Designing a minibinder against a bacterial peptidyl-prolyl isomerase

The target was a bacterial peptidyl-prolyl cis-trans isomerase, an enzyme that speeds rotation about the peptide bond preceding proline. Its site spanned several strands, loops and short helices.

Target sequence: MKVEPGKRVRIEYELKVQGGAVLESSESSGPIEYIHGGGKMLPSLEARMEGMEVDDERDGVIPPEEIYVDGVGLPTRVIPRAEFPDDPEVGKKFQAKEASGDEVTFEVIGVDDENVTVRLEGKGLEYKVKVLAVHDQRPPPPLPTSEGGSDDLVEDE

Starting binder, 74 residues: GDLEKAIRILKELAKSNKNEAYTFELKNGKRLTIEVFRLVGKIRINILYDGILRGRFKSEEDAIKFLEKFLKKQ

This is the structural model for those sequences.
Amino acid sequence: MKVEPGKRVRIEYELKVQGGAVLESSESSGPIEYIHGGGKMLPSLEARMEGMEVDDERDGVIPPEEIYVDGVGLPTRVIPRAEFPDDPEVGKKFQAKEASGDEVTFEVIGVDDENVTVRLEGKGLEYKVKVLAVHDQRPPPPLPTSEGGSDDLVEDE
Amino acid sequence: GDLEKAIRILKELAKSNKNEAYTFELKNGKRLTIEVFRLVGKIRINILYDGILRGRFKSEEDAIKFLEKFLKKQ
Repeated sequence: MKVEPGKRVRIEYELKVQGGAVLESSESSGPIEYIHGGGKMLPSLEARMEGMEVDDERDGVIPPEEIYVDGVGLPTRVIPRAEFPDDPEVGKKFQAKEASGDEVTFEVIGVDDENVTVRLEGKGLEYKVKVLAVHDQRPPPPLPTSEGGSDDLVEDE
Repeated sequence: GDLEKAIRILKELAKSNKNEAYTFELKNGKRLTIEVFRLVGKIRINILYDGILRGRFKSEEDAIKFLEKFLKKQ
């Protein structure tokens, strides 16, 4: 049975910022269960999982343009306006050096008298995924009387 | 009212299978932006007021509580 739209899928996973820290992982929170194509997972990650079978593993990189649509999901910070070297304007981009010496680009998305909201350059995500189970439909859960109770089951609604 | 509209929009965005935002004008003329996104099933919510990020939330409930307090003060 393959991962495809409408299937209930259980996975182990790791998402890491390309060249950086782990963002989300099943090691810390356990496996997750979802309905494939049900809108609860990044569409680009779902596309990369299409056709996988139980015990299959995949890894890869999701490019930033497939993650951060119209800037939604980008790292976002509020900086006091007084700390800006120049007058900030919405849409203006700046570069700064991190403590590591690497340059980072950020864009001003909001300005008021006291504060500036900026969005940092988006990085790709490295993913690892292993399919643990694939089911056609979720049967009604049994009454809560066994260890097989609803651990993190995805709801249909 | 502004609060009821914000809550309706938040709930509609949370049901969406897209990472997206919605911006609307409040009665005081300021703009409220609600951003909702997911990577691996876990919802994330940002609230911006007139372009300035005012809160980040990991649940609808917490975002609604914030909106109730924040919009009451505006």

All structures and binding outcomes here were predicted, and none was measured. Each variant was built on the best design so far, called the reference. Substitutions always refer to the binder.

The first variant was A14V/K42W. Helical A14 had no steady target contact, while loop residue K42 hydrogen-bonded to target S29. This variant showed better predicted binding and became the reference. V14 stayed off the target, but W42 packed against and hydrogen-bonded to target E24, so the indole's broad face was the likelier contributor.

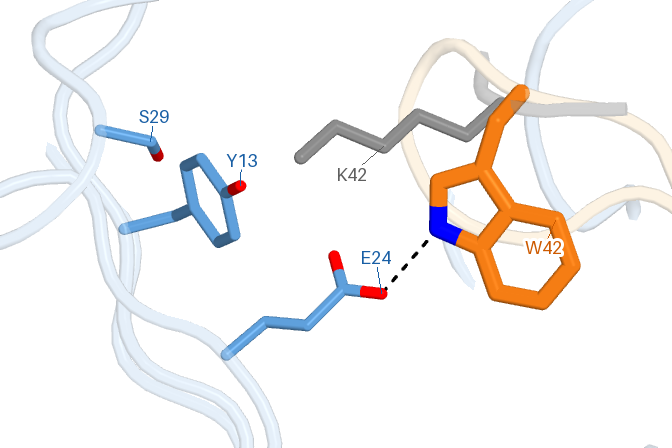
K42W near target Y13, E24 and S29, with the old side chain gray, the new one orange and target residues blue. The close-ups each come from a single predicted structure, whose polar contacts are dashed; only those that persist from model to model count as bonds in the text.

In Y22I/V36H/L53I, all on strands, Y22 had no steady contact, V36 grazed target V72, and L53 lay against target T76 and V78. What these produced was tighter modelled binding, and all were carried forward. I53 kept its backbone hydrogen bond to target T117 and traded packing on V78 for T117. Beta-branched isoleucine suits strands, which may have helped, though no substitution was isolated.

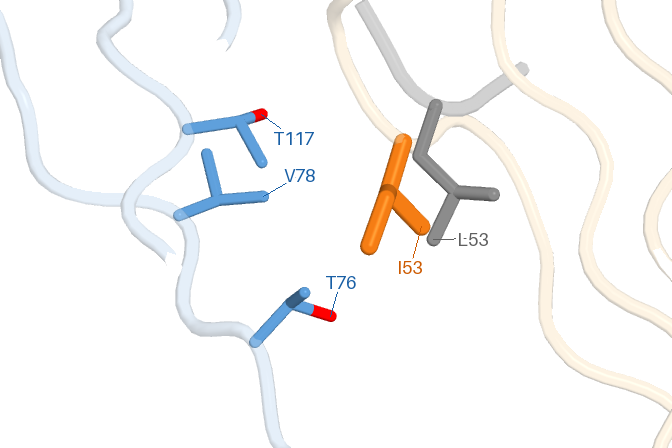
L53I with target T76, V78 and T117.

Next came L39V/G51Q/I52Y. Loop residue L39 rested on target L15 and L125, G51's backbone bonded to target T117, and strand residue I52 covered target G110, V111, D112, N115 and V116. With these in place, predicted binding was much weaker than for the reference. V39 kept its contacts, but Y52 lost N115 and V116, and binder I53 and R54 lost their polar links. The larger residues at 51 and 52 may have displaced that strand.

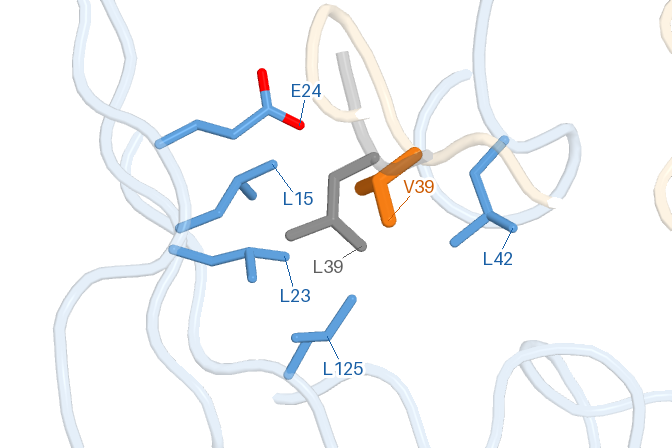
L39V with target L15, L23, L42 and L125.

R38W/I52Y/R54N changed I52 again, along with two strand arginines: R38 packed on target M41 and bonded to its backbone, and R54 formed a salt bridge with target D112. The set likely made a far looser binder. No reliable pose emerged, though asparagine could not have preserved the salt bridge.

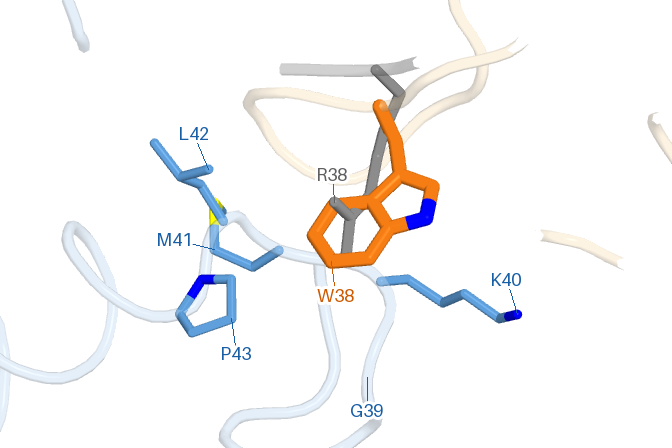
R38W with target K40, M41 and L42.

R38S/I52Y revisited the contacts with target M41 and the G110 patch, leaving R54 alone. Against the reference it likely lost heavily on binding, with no dependable pose. Tyrosine at 52 was common to these three variants, making it a suspect, although it never appeared alone.

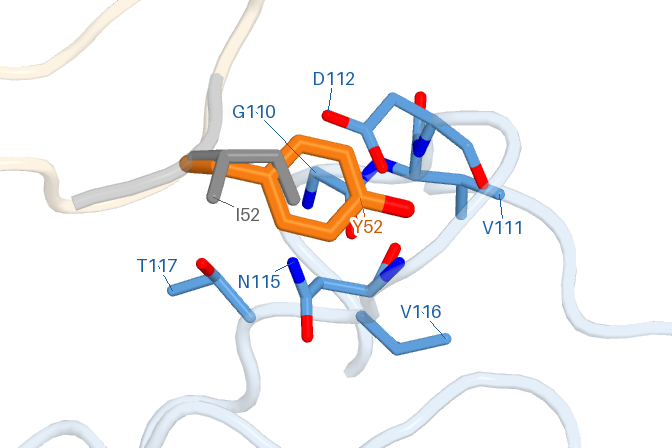
I52Y overlaid on the reference pose, near target G110, V111 and D112.

In L10I/W42R/G51N, helical L10 had no steady contact, W42 packed on target L23 and E24, and G51 bonded to target T117. When these were introduced, the modelled complex was weaker. R42 hydrogen-bonded to L23's backbone but no longer packed on it, and N51 only brushed the target. Positive charge beside E24 apparently did not make up for the changes.

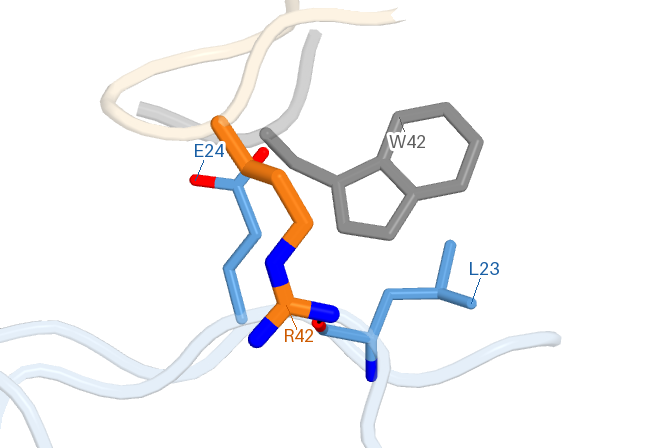
W42R with target L23 and E24.

N17L/R38W/D50F replaced loop residue N17, which bonded to the backbone of target G39 and K40, along with R38 on target M41 and loop residue D50, which skimmed target V111. The variant showed far poorer predicted binding and no trustworthy pose. Leucine has no side-chain hydrogen-bond donor, which may have contributed.

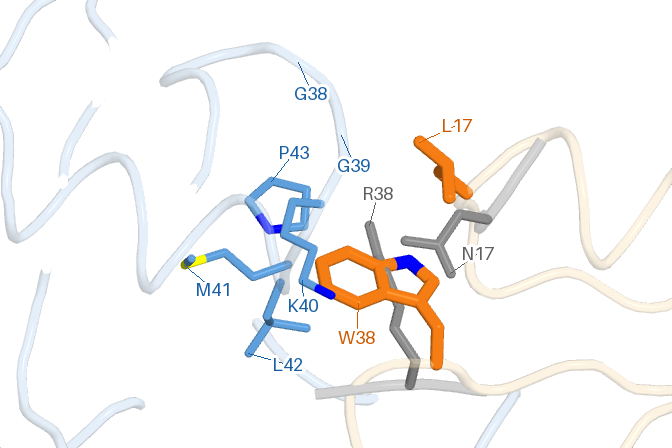
R38W and N17L overlaid on the reference pose, near target G39, K40 and M41.

In E20D/L39R/G51A, strand residue E20 grazed target V72, L39 sat on target L15 and L125, and G51 bonded to target T117. The result was much weaker computed binding, without a settled pose. Placing a charge among leucines was a plausible cause.

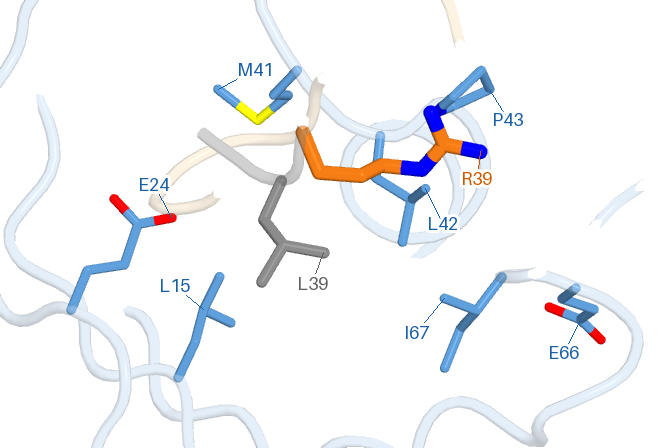
L39R overlaid on the reference pose, near target L15, L42 and I67.

L39K/R56P altered the same leucine and strand residue R56, which hydrogen-bonded to target T76 and its backbone. Predicted binding fell far below the reference's, and the pose was uncertain. Lysine brought charge to a greasy patch and proline disrupts strands, so either could have been responsible.

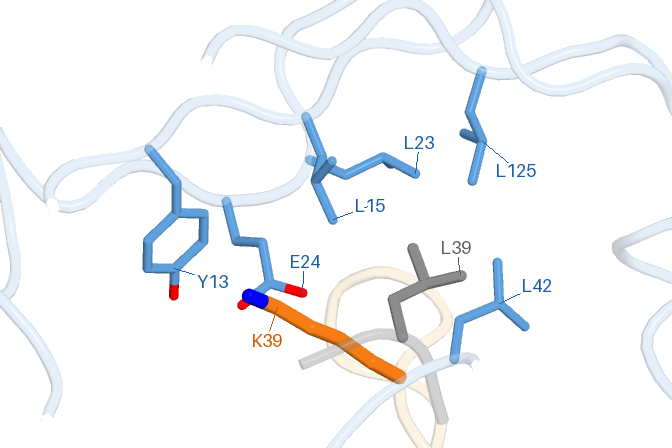
L39K overlaid on the reference pose, near target L15, L23 and L125.

L39W/I52W enlarged the residues lying on the target's leucines and its G110 patch. The pair likely made a much looser binder, which could not be placed reliably. One or both spots may have lacked room for an indole.

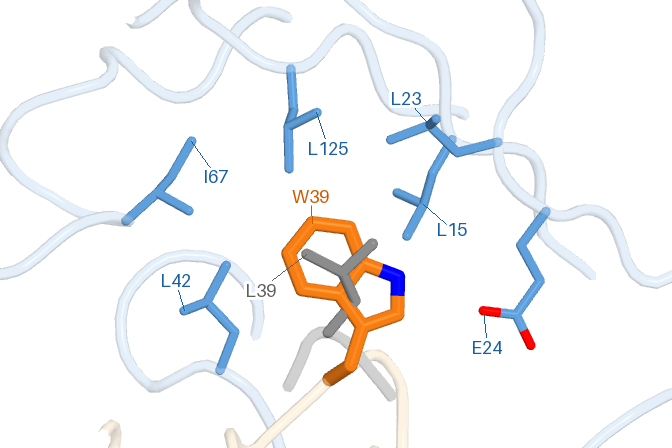
L39W with target L15, L23, I67 and L125.

In G41L/L48F/D50S, loop residue G41 bonded through its backbone to target E24, strand residue L48 had no steady contact, and D50 skimmed target V111. Against the reference this likely won on binding, and it became the new reference. L41 kept the backbone bond, while F48 reached target T76 and I109, and binder L39 added target L23. The ring's new packing plausibly outweighed losses such as G51's bond to T117, though F48 was not tested alone.

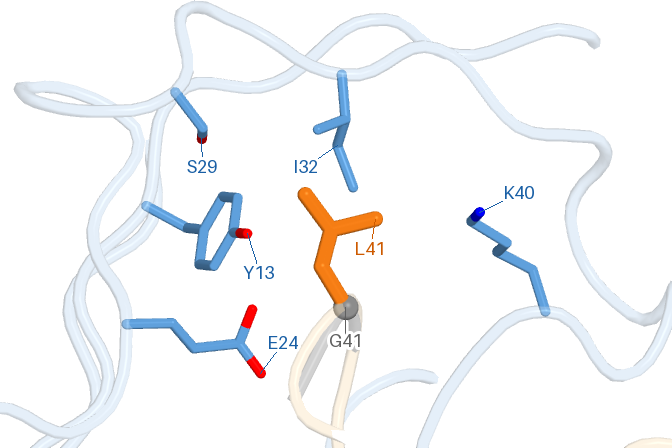
G41L with target Y13, E24 and I32.

E20N/R38L/W42D changed residues that grazed target V72, bonded to target M41 and packed on target L23 and E24, respectively. With these introduced, the predicted complex was weaker. L38 lost the hydrogen bond, and D42 gave up L23 while putting negative charge beside E24, where it was probably repelled.

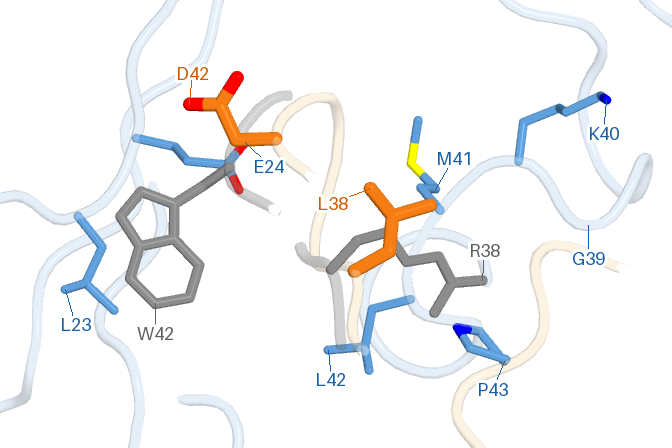
R38L and W42D with target L23, E24 and M41.

E20D/R56L shortened the acid near target V72 and replaced the arginine bonded to target T76. The variant showed poorer predicted binding. D20 grazed V72 as before, whereas L56 held no steady contact, pointing to the lost hydrogen bonds as the likelier cause.

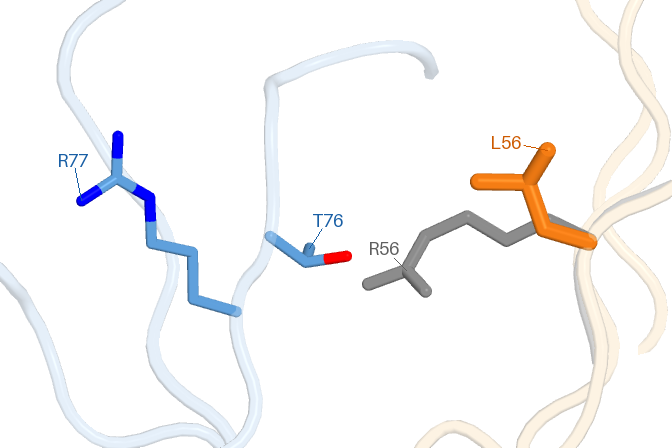
R56L with target T76 and R77.

A21L/R56D paired a change at that arginine with one at strand residue A21, which brushed target V72. It produced much weaker modelled binding. Neither new residue held a contact, the pose shifted, and binder F48 left target T76. Aspartate probably lacked both the reach and the donors that arginine supplied.

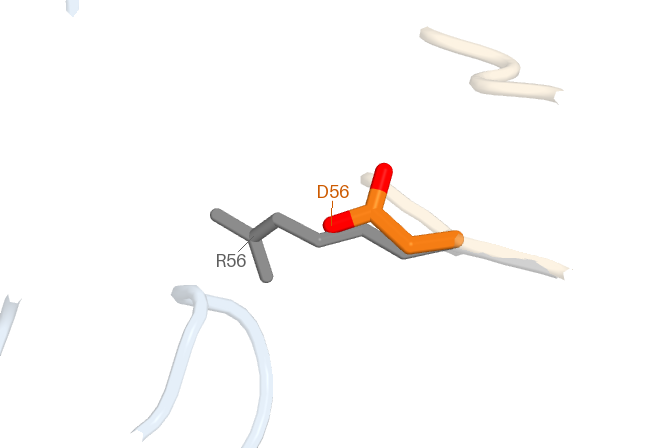
R56D, with the reference laid onto the variant's pose and no target residue near enough to draw.

In R38H/L39F/R56A, the old residues engaged target M41, the leucines L15, L23 and L125, and T76, respectively. Predicted binding was far weaker than for the reference. H38 bonded to target G39's backbone instead, F39 exchanged L15 and L23 for target I67, and A56 lost contact. The ring seemed to fit differently from leucine, but three contact points had changed together.

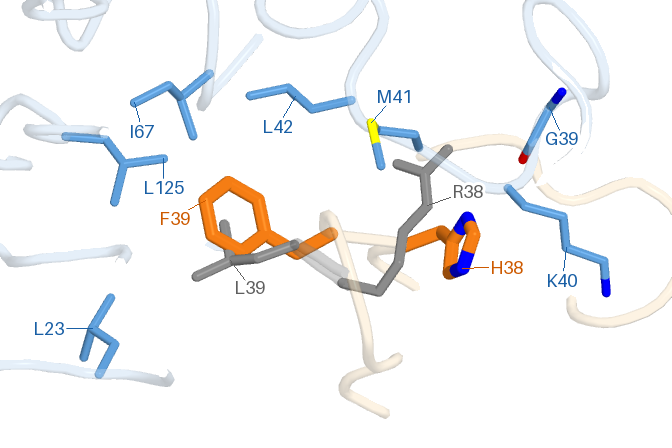
L39F and R38H with target G39, K40, I67 and L125.

L39F/F48R replaced the leucine in that cluster and the ring on target T76 and I109. It likely made a far looser binder, with no credible pose. Arginine would have been a poor partner for I109, and phenylalanine at 39 remained suspect.

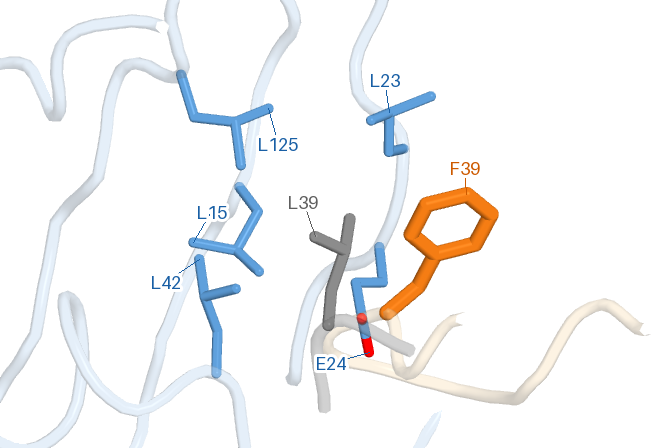
L39F overlaid on the reference pose, near target L15, L23 and L125.

In A21R/L39E/R54Y, A21 brushed target V72, L39 occupied the leucine cluster, and R54 paired with target D112. This likely lost badly to the reference on binding, and its placement was unresolved. An acid among leucines and a missing salt bridge could each have hurt.

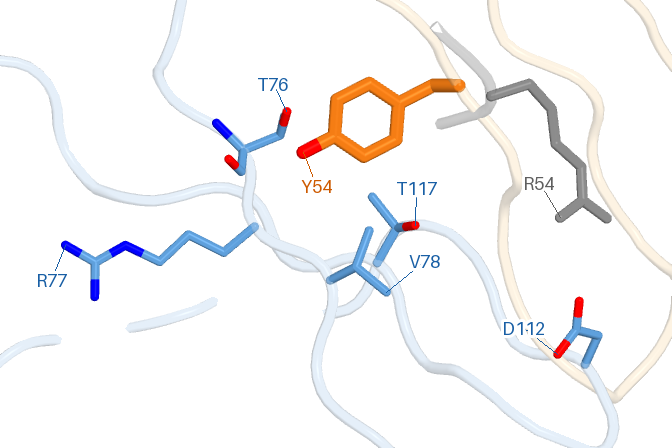
R54Y overlaid on the reference pose, near target V78, D112 and T117.

N17G/E20R/E35M replaced N17, bonded to target G39 and K40, and two residues at target V72, which E20 grazed and strand residue E35 packed against. The modelled complex was weaker. M35 added target G73, but G17 lost its hydrogen bonds and binder R38 came off target M41. Those losses probably outweighed the extra packing.

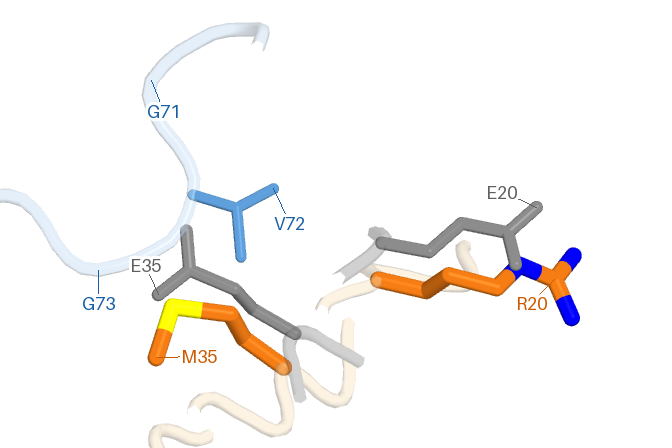
E35M and E20R with target G71, V72 and G73.

In W42S/G51N/R56Y, W42 covered target L23 and E24, G51 lay lightly against target I109, G110 and T117, and R56 bonded to target T76. The variant showed far poorer predicted binding and no convincing pose. Removing the indole and the arginine together may have loosened two separate contact points.

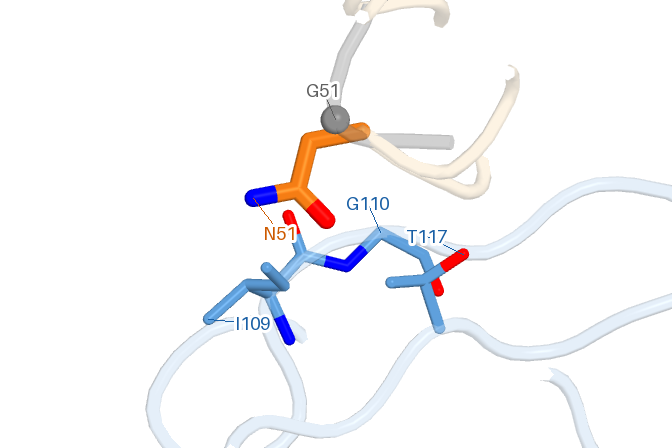
G51N overlaid on the reference pose, near target I109, G110 and T117.

The best design overall was therefore A14V/Y22I/V36H/G41L/K42W/L48F/D50S/L53I, with a confidently modelled interface and far better predicted binding than the start.

Final sequence: GDLEKAIRILKELVKSNKNEAITFELKNGKRLTIEHFRLVLWIRINIFYSGIIRGRFKSEEDAIKFLEKFLKKQ

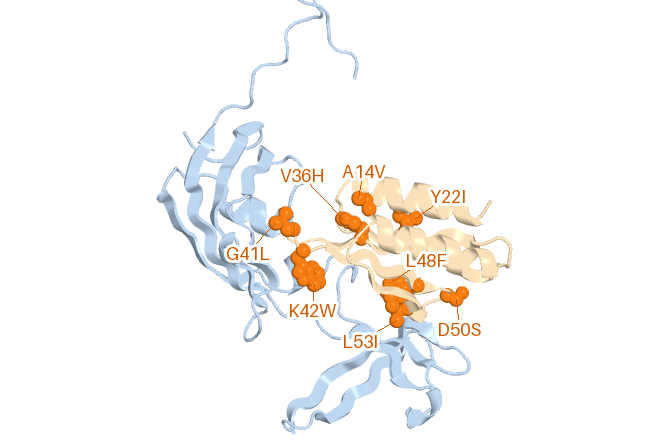
The final complex, with the target pale blue, the binder pale orange and side chains that differ from the start as orange spheres.

Since substitutions always came in groups, the preferences at single positions were inferences. The predictions favored a hydrophobic binder loop, with leucine at 39 against target L15, L23 and L125 and tryptophan at 42 over target L23 and E24, backed by main-chain hydrogen bonds to target E24 and L42. On the strands they favored phenylalanine at 48 against target T76 and I109, and isoleucines at 52 and 53 against the G110 patch and T117. Binder F37, never varied, packed on target I67, Y68, V72 and G73.

Around this packing, the predictions favored polar side chains with specific partners: binder N17 and R38 for the target's G39 to M41 backbone, R54 for target D112, and R56 for target T76. They disfavored variants with charged or aromatic residues at 39, aromatics at 52, an acid at 42, anything larger than glycine at 51, or replacements for those polar side chains.